Interviewer: The target is the ribonuclease P protein component.

Target sequence: MTKAGRLTKRSEFLAARRGRRLNGPYFFIETLVRGDDEPPRFGLTVTKKVGNAVARNRIRRRLREAIRTAAGSEMRNGVDYVIVARRDVLNVAFVTLKDELSRRFSRFDPAKSGPSKNQRQDASASEV

Starting minibinder: DELEELAEGIKESFDQLKEDYGREMAIRVARESLEEAKQYPDYYGEHPEAAAVYIQAYEDILRQ

Here is the predicted structure of the unmutated complex.
């Protein structure tokens, strides 16, 4: 079972800003393909433009829960994701939030965005 | 190279939004994204070329 980790360092958030963006009406997602096979990781950016501290904490909880219960299964190994909330996320139904996150994750193809332009046949991990 | 992939990703994301929500919503999100990129150029601090790529890609989309 893939369990997404958390981004904890400012440098990790900054690295994703240059990456491919998965845009949406309630949030956008910045991506970084790390080039390894480790579990996905995610970070949340919820700025003061979105709401007061209570609203921002609620948004963070809802995004984490949507990832934990549904959308996280669509995240890809070797990819860091930063979900950047838009104001319209404040009042969106939870089922809509889950579905939109899942849809954005499922449409992302790291092979097109990875450090390598070519997919290698399986490089056996057992050799190293 | 990274910047080319960024521009292609923006166009792909717009096409996905059209498919999922229709053209009007996709254009609204694109206009909002363009305004955000112009209003907050410092967001890309260490990578100022990324802001220019975002702006150009959304302008190209909205021109069509």

All structures and binding effects here are computed, not measured.

In the first step, is predicted binding preserved, improved or reduced by changing the binder's tyrosine 58 to glutamine?

Designer: Reduced, so the starting design remains the baseline. Tyr58, on helix 3, hydrogen-bonds to the target's Asn23. Glutamine may be too short to reach, but the variant cannot be placed reliably enough to tell.

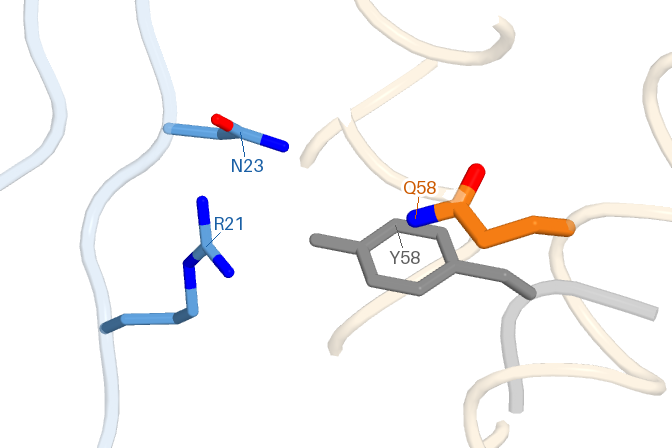
Tyrosine 58 (gray, old) to glutamine (orange, new), with target Arg21 and Asn23 in blue. These views use one predicted model apiece and draw its polar contacts as dashes; some don't hold up in repeat predictions, and the text doesn't count them.

Interviewer: Would glutamine 16 to histidine tighten or loosen the modelled grip?

Designer: Tighten it, and this becomes the baseline. Both side chains rest against target Arg107 from helix 1. The flat ring may lie better against arginine's flat charged group.

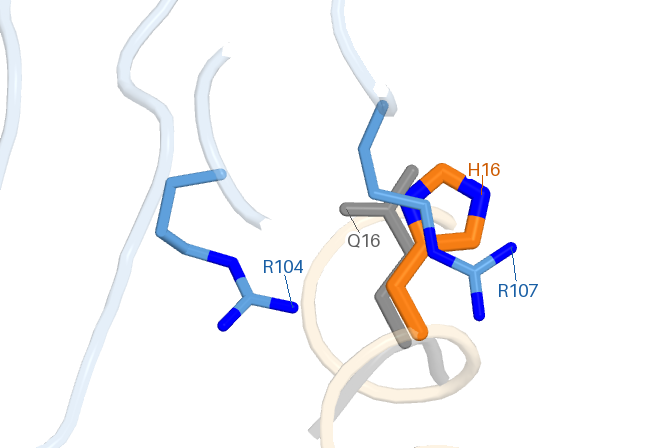
Glutamine 16 to histidine, with target Arg104 and Arg107.

Interviewer: Is tyrosine 54 to histidine predicted to be an improvement?

Designer: Yes, a large one, and it carries forward. On helix 3, tyrosine only grazes target Gly19 and Arg21, whereas histidine settles against Arg21. The smaller ring may fit better, even though the binder's Tyr58 loses its hydrogen bond to target Asn23.

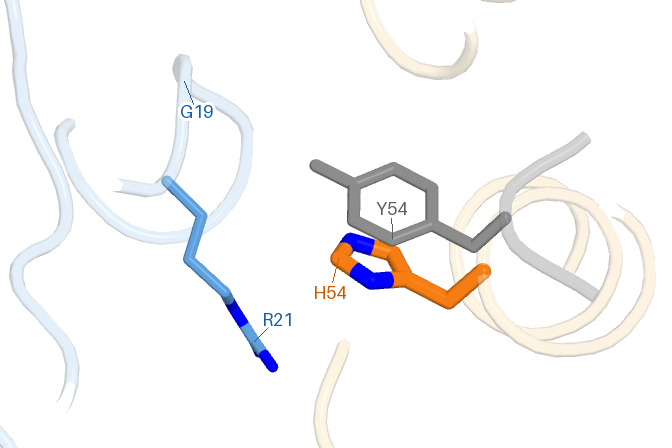
Tyrosine 54 to histidine, with target Gly19 and Arg21.

Interviewer: After serine 33 to glutamate, how does the binder compare with the baseline?

Designer: It is predicted to bind far worse, so serine stays. From helix 2, it hydrogen-bonds to target Asn23 and Arg86. The variant's placement is uncertain, but glutamate may be too long here, however attractive the nearby positive charge.

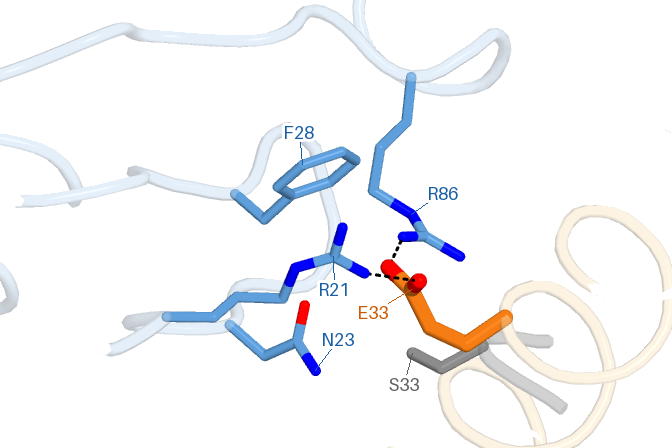
Serine 33 to glutamate, with target Asn23 and Arg86.

Interviewer: In the model, does glutamate 36 to asparagine tighten or loosen the complex?

Designer: It loosens it, so the change is dropped. Glu36 on helix 2 forms a salt bridge with target Arg86, while the shorter, neutral asparagine only brushes that residue and target Lys49. Losing the charge pair probably matters. Elsewhere, the hydrogen bond to target Asn23 passes from binder Ser33 to Tyr58.

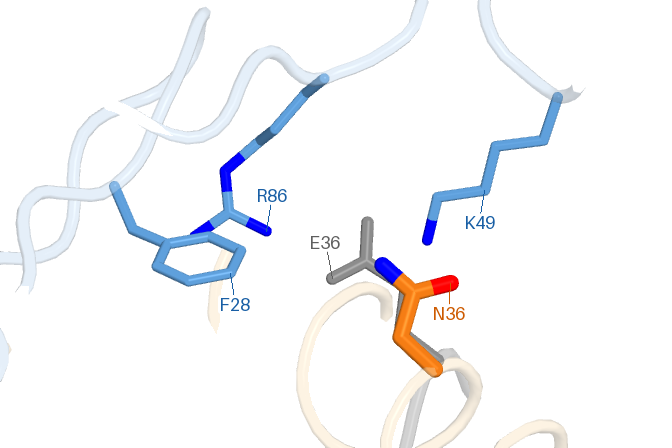
Glutamate 36 to asparagine, with target Lys49 and Arg86.

Interviewer: Is binding preserved, improved or reduced with tyrosine 40 to glutamine?

Designer: Roughly preserved in the prediction, and the baseline stands. Either residue at this loop position only skims target Lys49, suggesting little is at stake.

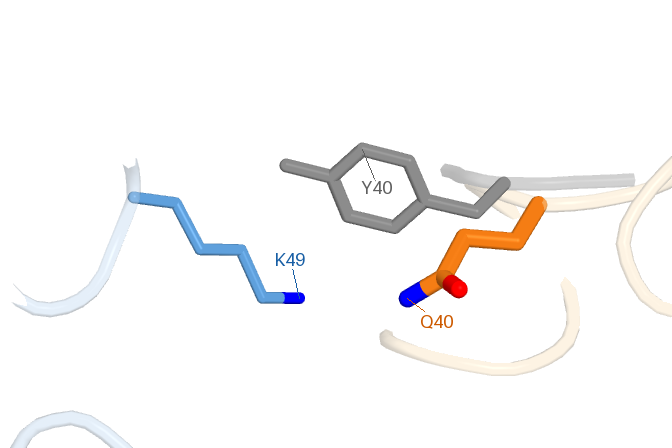
Tyrosine 40 to glutamine, with target Lys49.

Interviewer: Would histidine 16 to glutamate strengthen or weaken the predicted hold?

Designer: Weaken it greatly, so histidine stays. Glutamate still lies against target Arg107 and adds a salt bridge to target Arg20. These contacts look favorable and don't explain the loss.

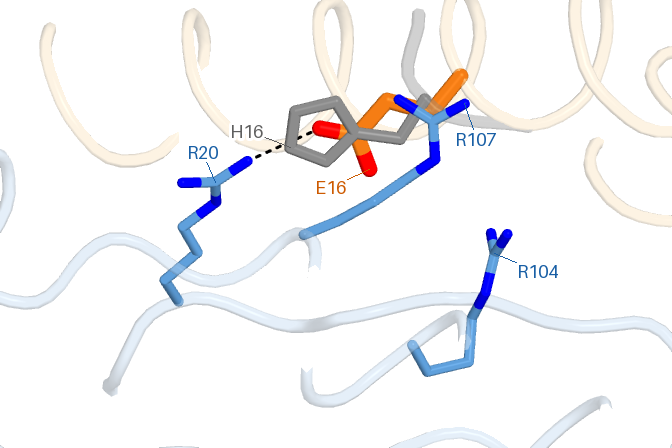
Histidine 16 to glutamate, with target Arg20 and Arg107.

Interviewer: Is histidine 16 to tryptophan expected to improve on the baseline?

Designer: No, it is a setback and is discarded. Tryptophan keeps the contact with target Arg107 and also reaches the target's Arg20 and Leu22. Touching more surface doesn't help, perhaps because this site suits a compact ring.

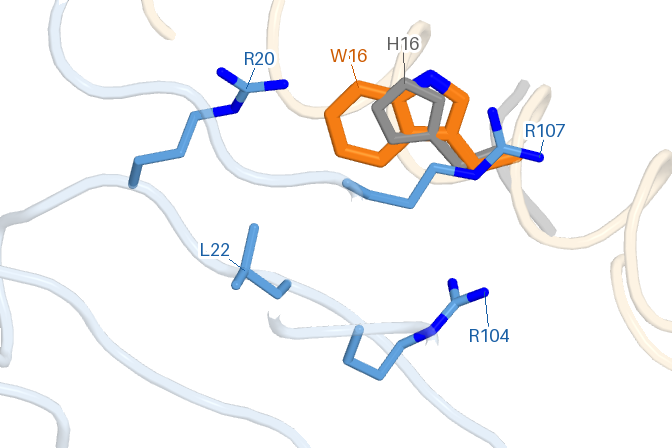
Histidine 16 to tryptophan, with target Arg20, Leu22 and Arg107.

Interviewer: How does the binder fare after leucine 17 to phenylalanine?

Designer: Its computed binding is far worse, so leucine remains. Leu17 on helix 1 nestles against target Asn23. No dependable bound arrangement emerges with phenylalanine, whose larger, rigid ring may not fit.

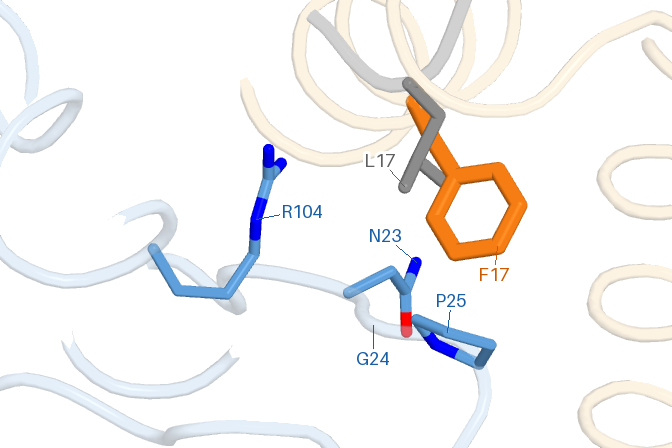
Leucine 17 to phenylalanine, with target Asn23, Gly24 and Pro25.

Interviewer: Does tyrosine 43 to arginine tighten or loosen the modelled complex?

Designer: It loosens it and is not kept. In the binder's loop, Tyr43 lies against target Arg17, bonds to it through the binder's backbone, and hydrogen-bonds to target Glu30. Arginine forms a salt bridge with Glu30 and touches target Arg17 and Val84, but brings positive charge near the target's Arg17 and Arg21. Repulsion may outweigh the gain. Neighboring contacts shift too, with binder His54 losing its hold on Arg21.

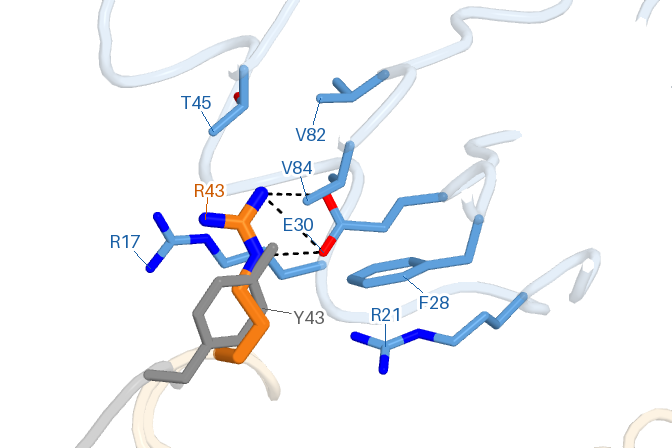
Tyrosine 43 to arginine, with target Arg17, Arg21, Glu30 and Val84.

Interviewer: What happens to predicted binding with histidine 47 to serine?

Designer: It is sharply reduced, so histidine stays. This loop residue leans on target Arg18 and hydrogen-bonds to it. Serine is probably too small to do both, though the variant's contacts are uncertain.

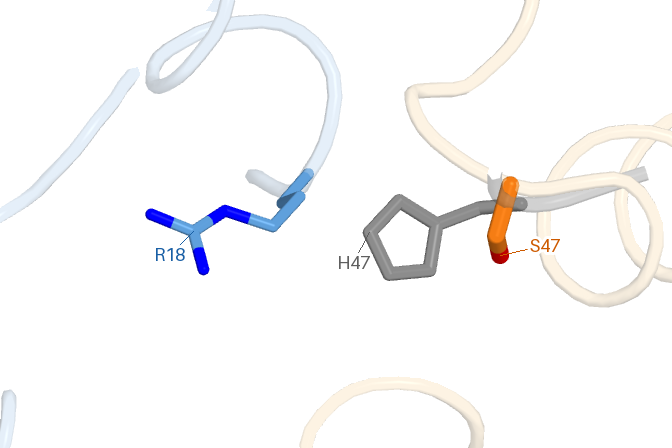
Histidine 47 to serine, with target Arg18.

Interviewer: Would tyrosine 43 to phenylalanine tighten or loosen the grip?

Designer: Loosen it greatly, the model says, and the baseline holds. Phenylalanine keeps the ring but lacks the hydroxyl that can bond to target Glu30. That suggests the bond matters, although where this variant sits is unclear.

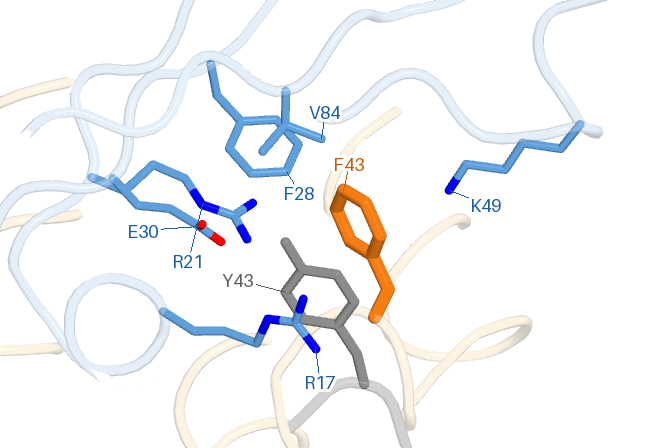
Tyrosine 43 to phenylalanine, laid onto the earlier design's pose, with target Arg17 and Glu30.

Interviewer: Is glutamate 12 to aspartate a predicted improvement?

Designer: No, it is roughly equal, so glutamate stays. Glu12 on helix 1 forms salt bridges with target Arg20 and Lys112. The shorter aspartate keeps only Arg20, while binder Glu32 gains a bridge to target Arg86, which may compensate.

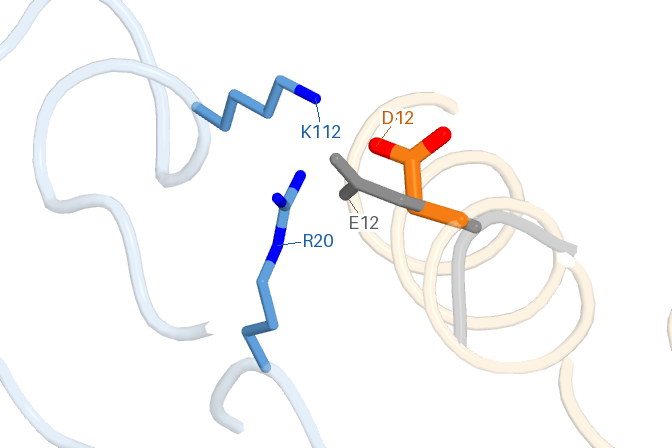
Glutamate 12 to aspartate, with target Arg20 and Lys112.

Interviewer: Following tyrosine 43 to glutamate, how does the binder compare?

Designer: It is expected to bind far worse, so tyrosine remains. Glutamate gives up the contacts with target Arg17 and Glu30 for a backbone hydrogen bond to target Arg21 and a salt bridge to target Lys49. Among other shifts, binder His47 loses its bond to target Arg18. Position 43 seems to need a hydrogen-bond donor for Glu30: arginine offers one and suffers less than phenylalanine or glutamate.

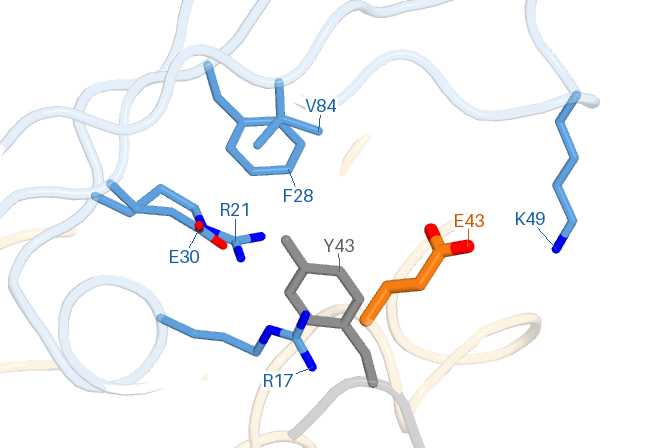
Tyrosine 43 to glutamate, with target Arg17, Arg21, Glu30 and Lys49.

Interviewer: In the model, does methionine 25 to valine tighten or loosen the complex?

Designer: Neither appreciably, and the baseline is unchanged. Met25 on helix 2 lightly touches target Pro25, while the shorter valine makes no lasting contact, and binder Tyr58 regains its bond to target Asn23. So light a touch is probably cheap to lose.

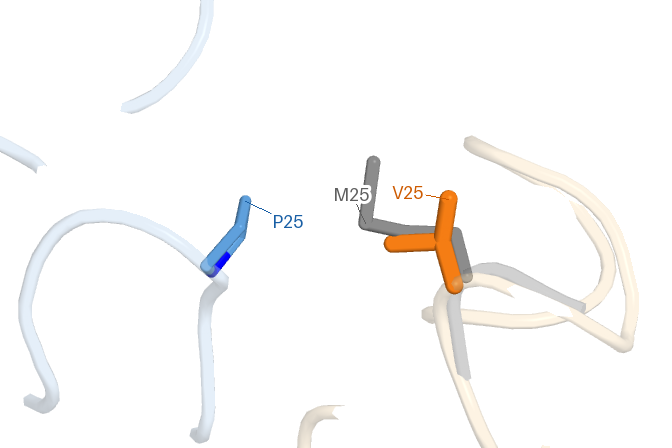
Methionine 25 to valine, with target Pro25.

Interviewer: Is computed binding preserved, improved or reduced after tyrosine 21 to glutamine?

Designer: Greatly reduced, so the change is dropped. Tyr21 on helix 1 sits against target Pro25 and Glu100 and hydrogen-bonds to the target's Glu100 and Arg103. The variant has no trustworthy placement, but glutamine probably cannot replace both the ring's surface and the hydroxyl's reach.

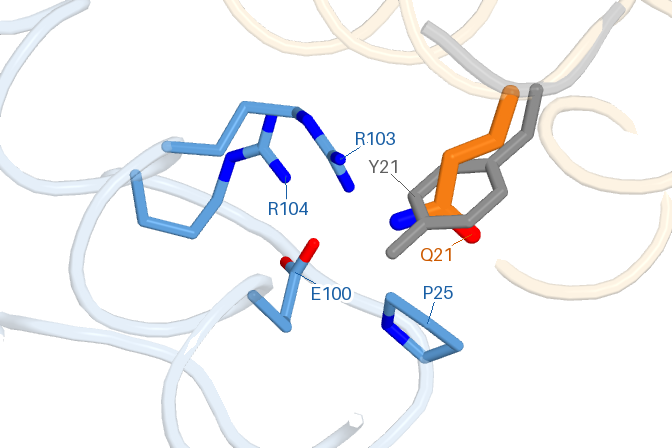
Tyrosine 21 to glutamine, laid onto the earlier design's pose, with target Pro25, Glu100 and Arg103.

Interviewer: Would tyrosine 44 to tryptophan tighten or loosen the predicted grip?

Designer: Tighten it, and the change is kept. In the loop, tyrosine rests on target Arg17 and hydrogen-bonds to target Arg21. Tryptophan stays against Arg17 and bonds to that residue's backbone instead. Its broad ring and NH group may anchor the loop more firmly.

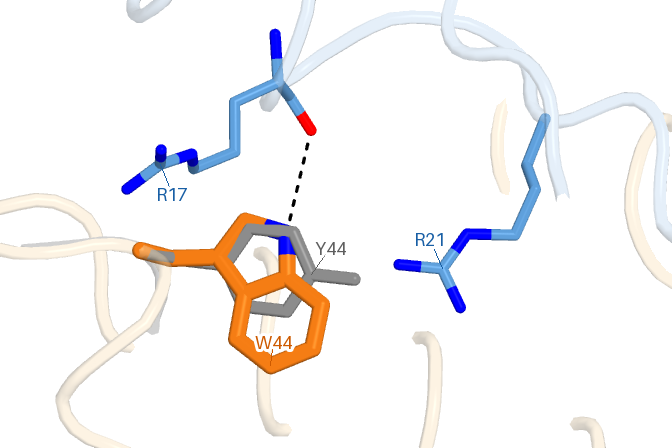
Tyrosine 44 to tryptophan, with target Arg17 and Arg21.

Interviewer: Which design comes out best across these steps?

Designer: The one combining glutamine 16 to histidine, tyrosine 54 to histidine and tyrosine 44 to tryptophan. It is predicted to bind far better than the start, with a confidently modelled interface.

Final sequence: DELEELAEGIKESFDHLKEDYGREMAIRVARESLEEAKQYPDYWGEHPEAAAVHIQAYEDILRQ

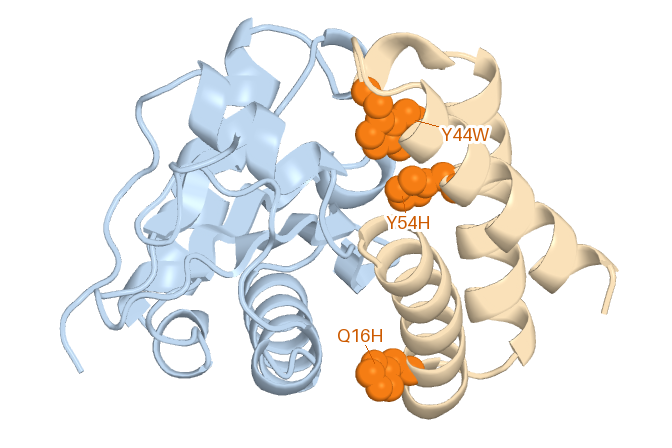
The final complex, with the target pale blue, the binder pale orange and the changed side chains as orange spheres.

Interviewer: What does this target want from a binder?

Designer: The predictions favor rings against its arginines: binder His16 on target Arg107, and likewise Trp44 on Arg17, His47 on Arg18 and His54 on Arg21. They favor tyrosine at binder positions 21 and 43, bonding to target Glu100 and Glu30 respectively. Beside target Asn23, they prefer the binder's Leu17 and Ser33 to the larger replacements tried, and Tyr58 to glutamine.

Binder acids supply salt bridges: Glu36 to target Arg86, and either acid at position 12 to target Arg20. The binder's Glu19 and Asp20 pair with target Arg107, though no step tests them. Binder positions 25 and 40 tolerate the changes tried.

The predictions argue against adding acids just because the target is rich in arginine, since glutamate at binder position 16, 33 or 43 fares far worse. They also disfavor a bulky ring at 16 or 17, positive charge at 43, and trimming the side chains at 21, 43 and 47, which combine close packing with hydrogen bonds.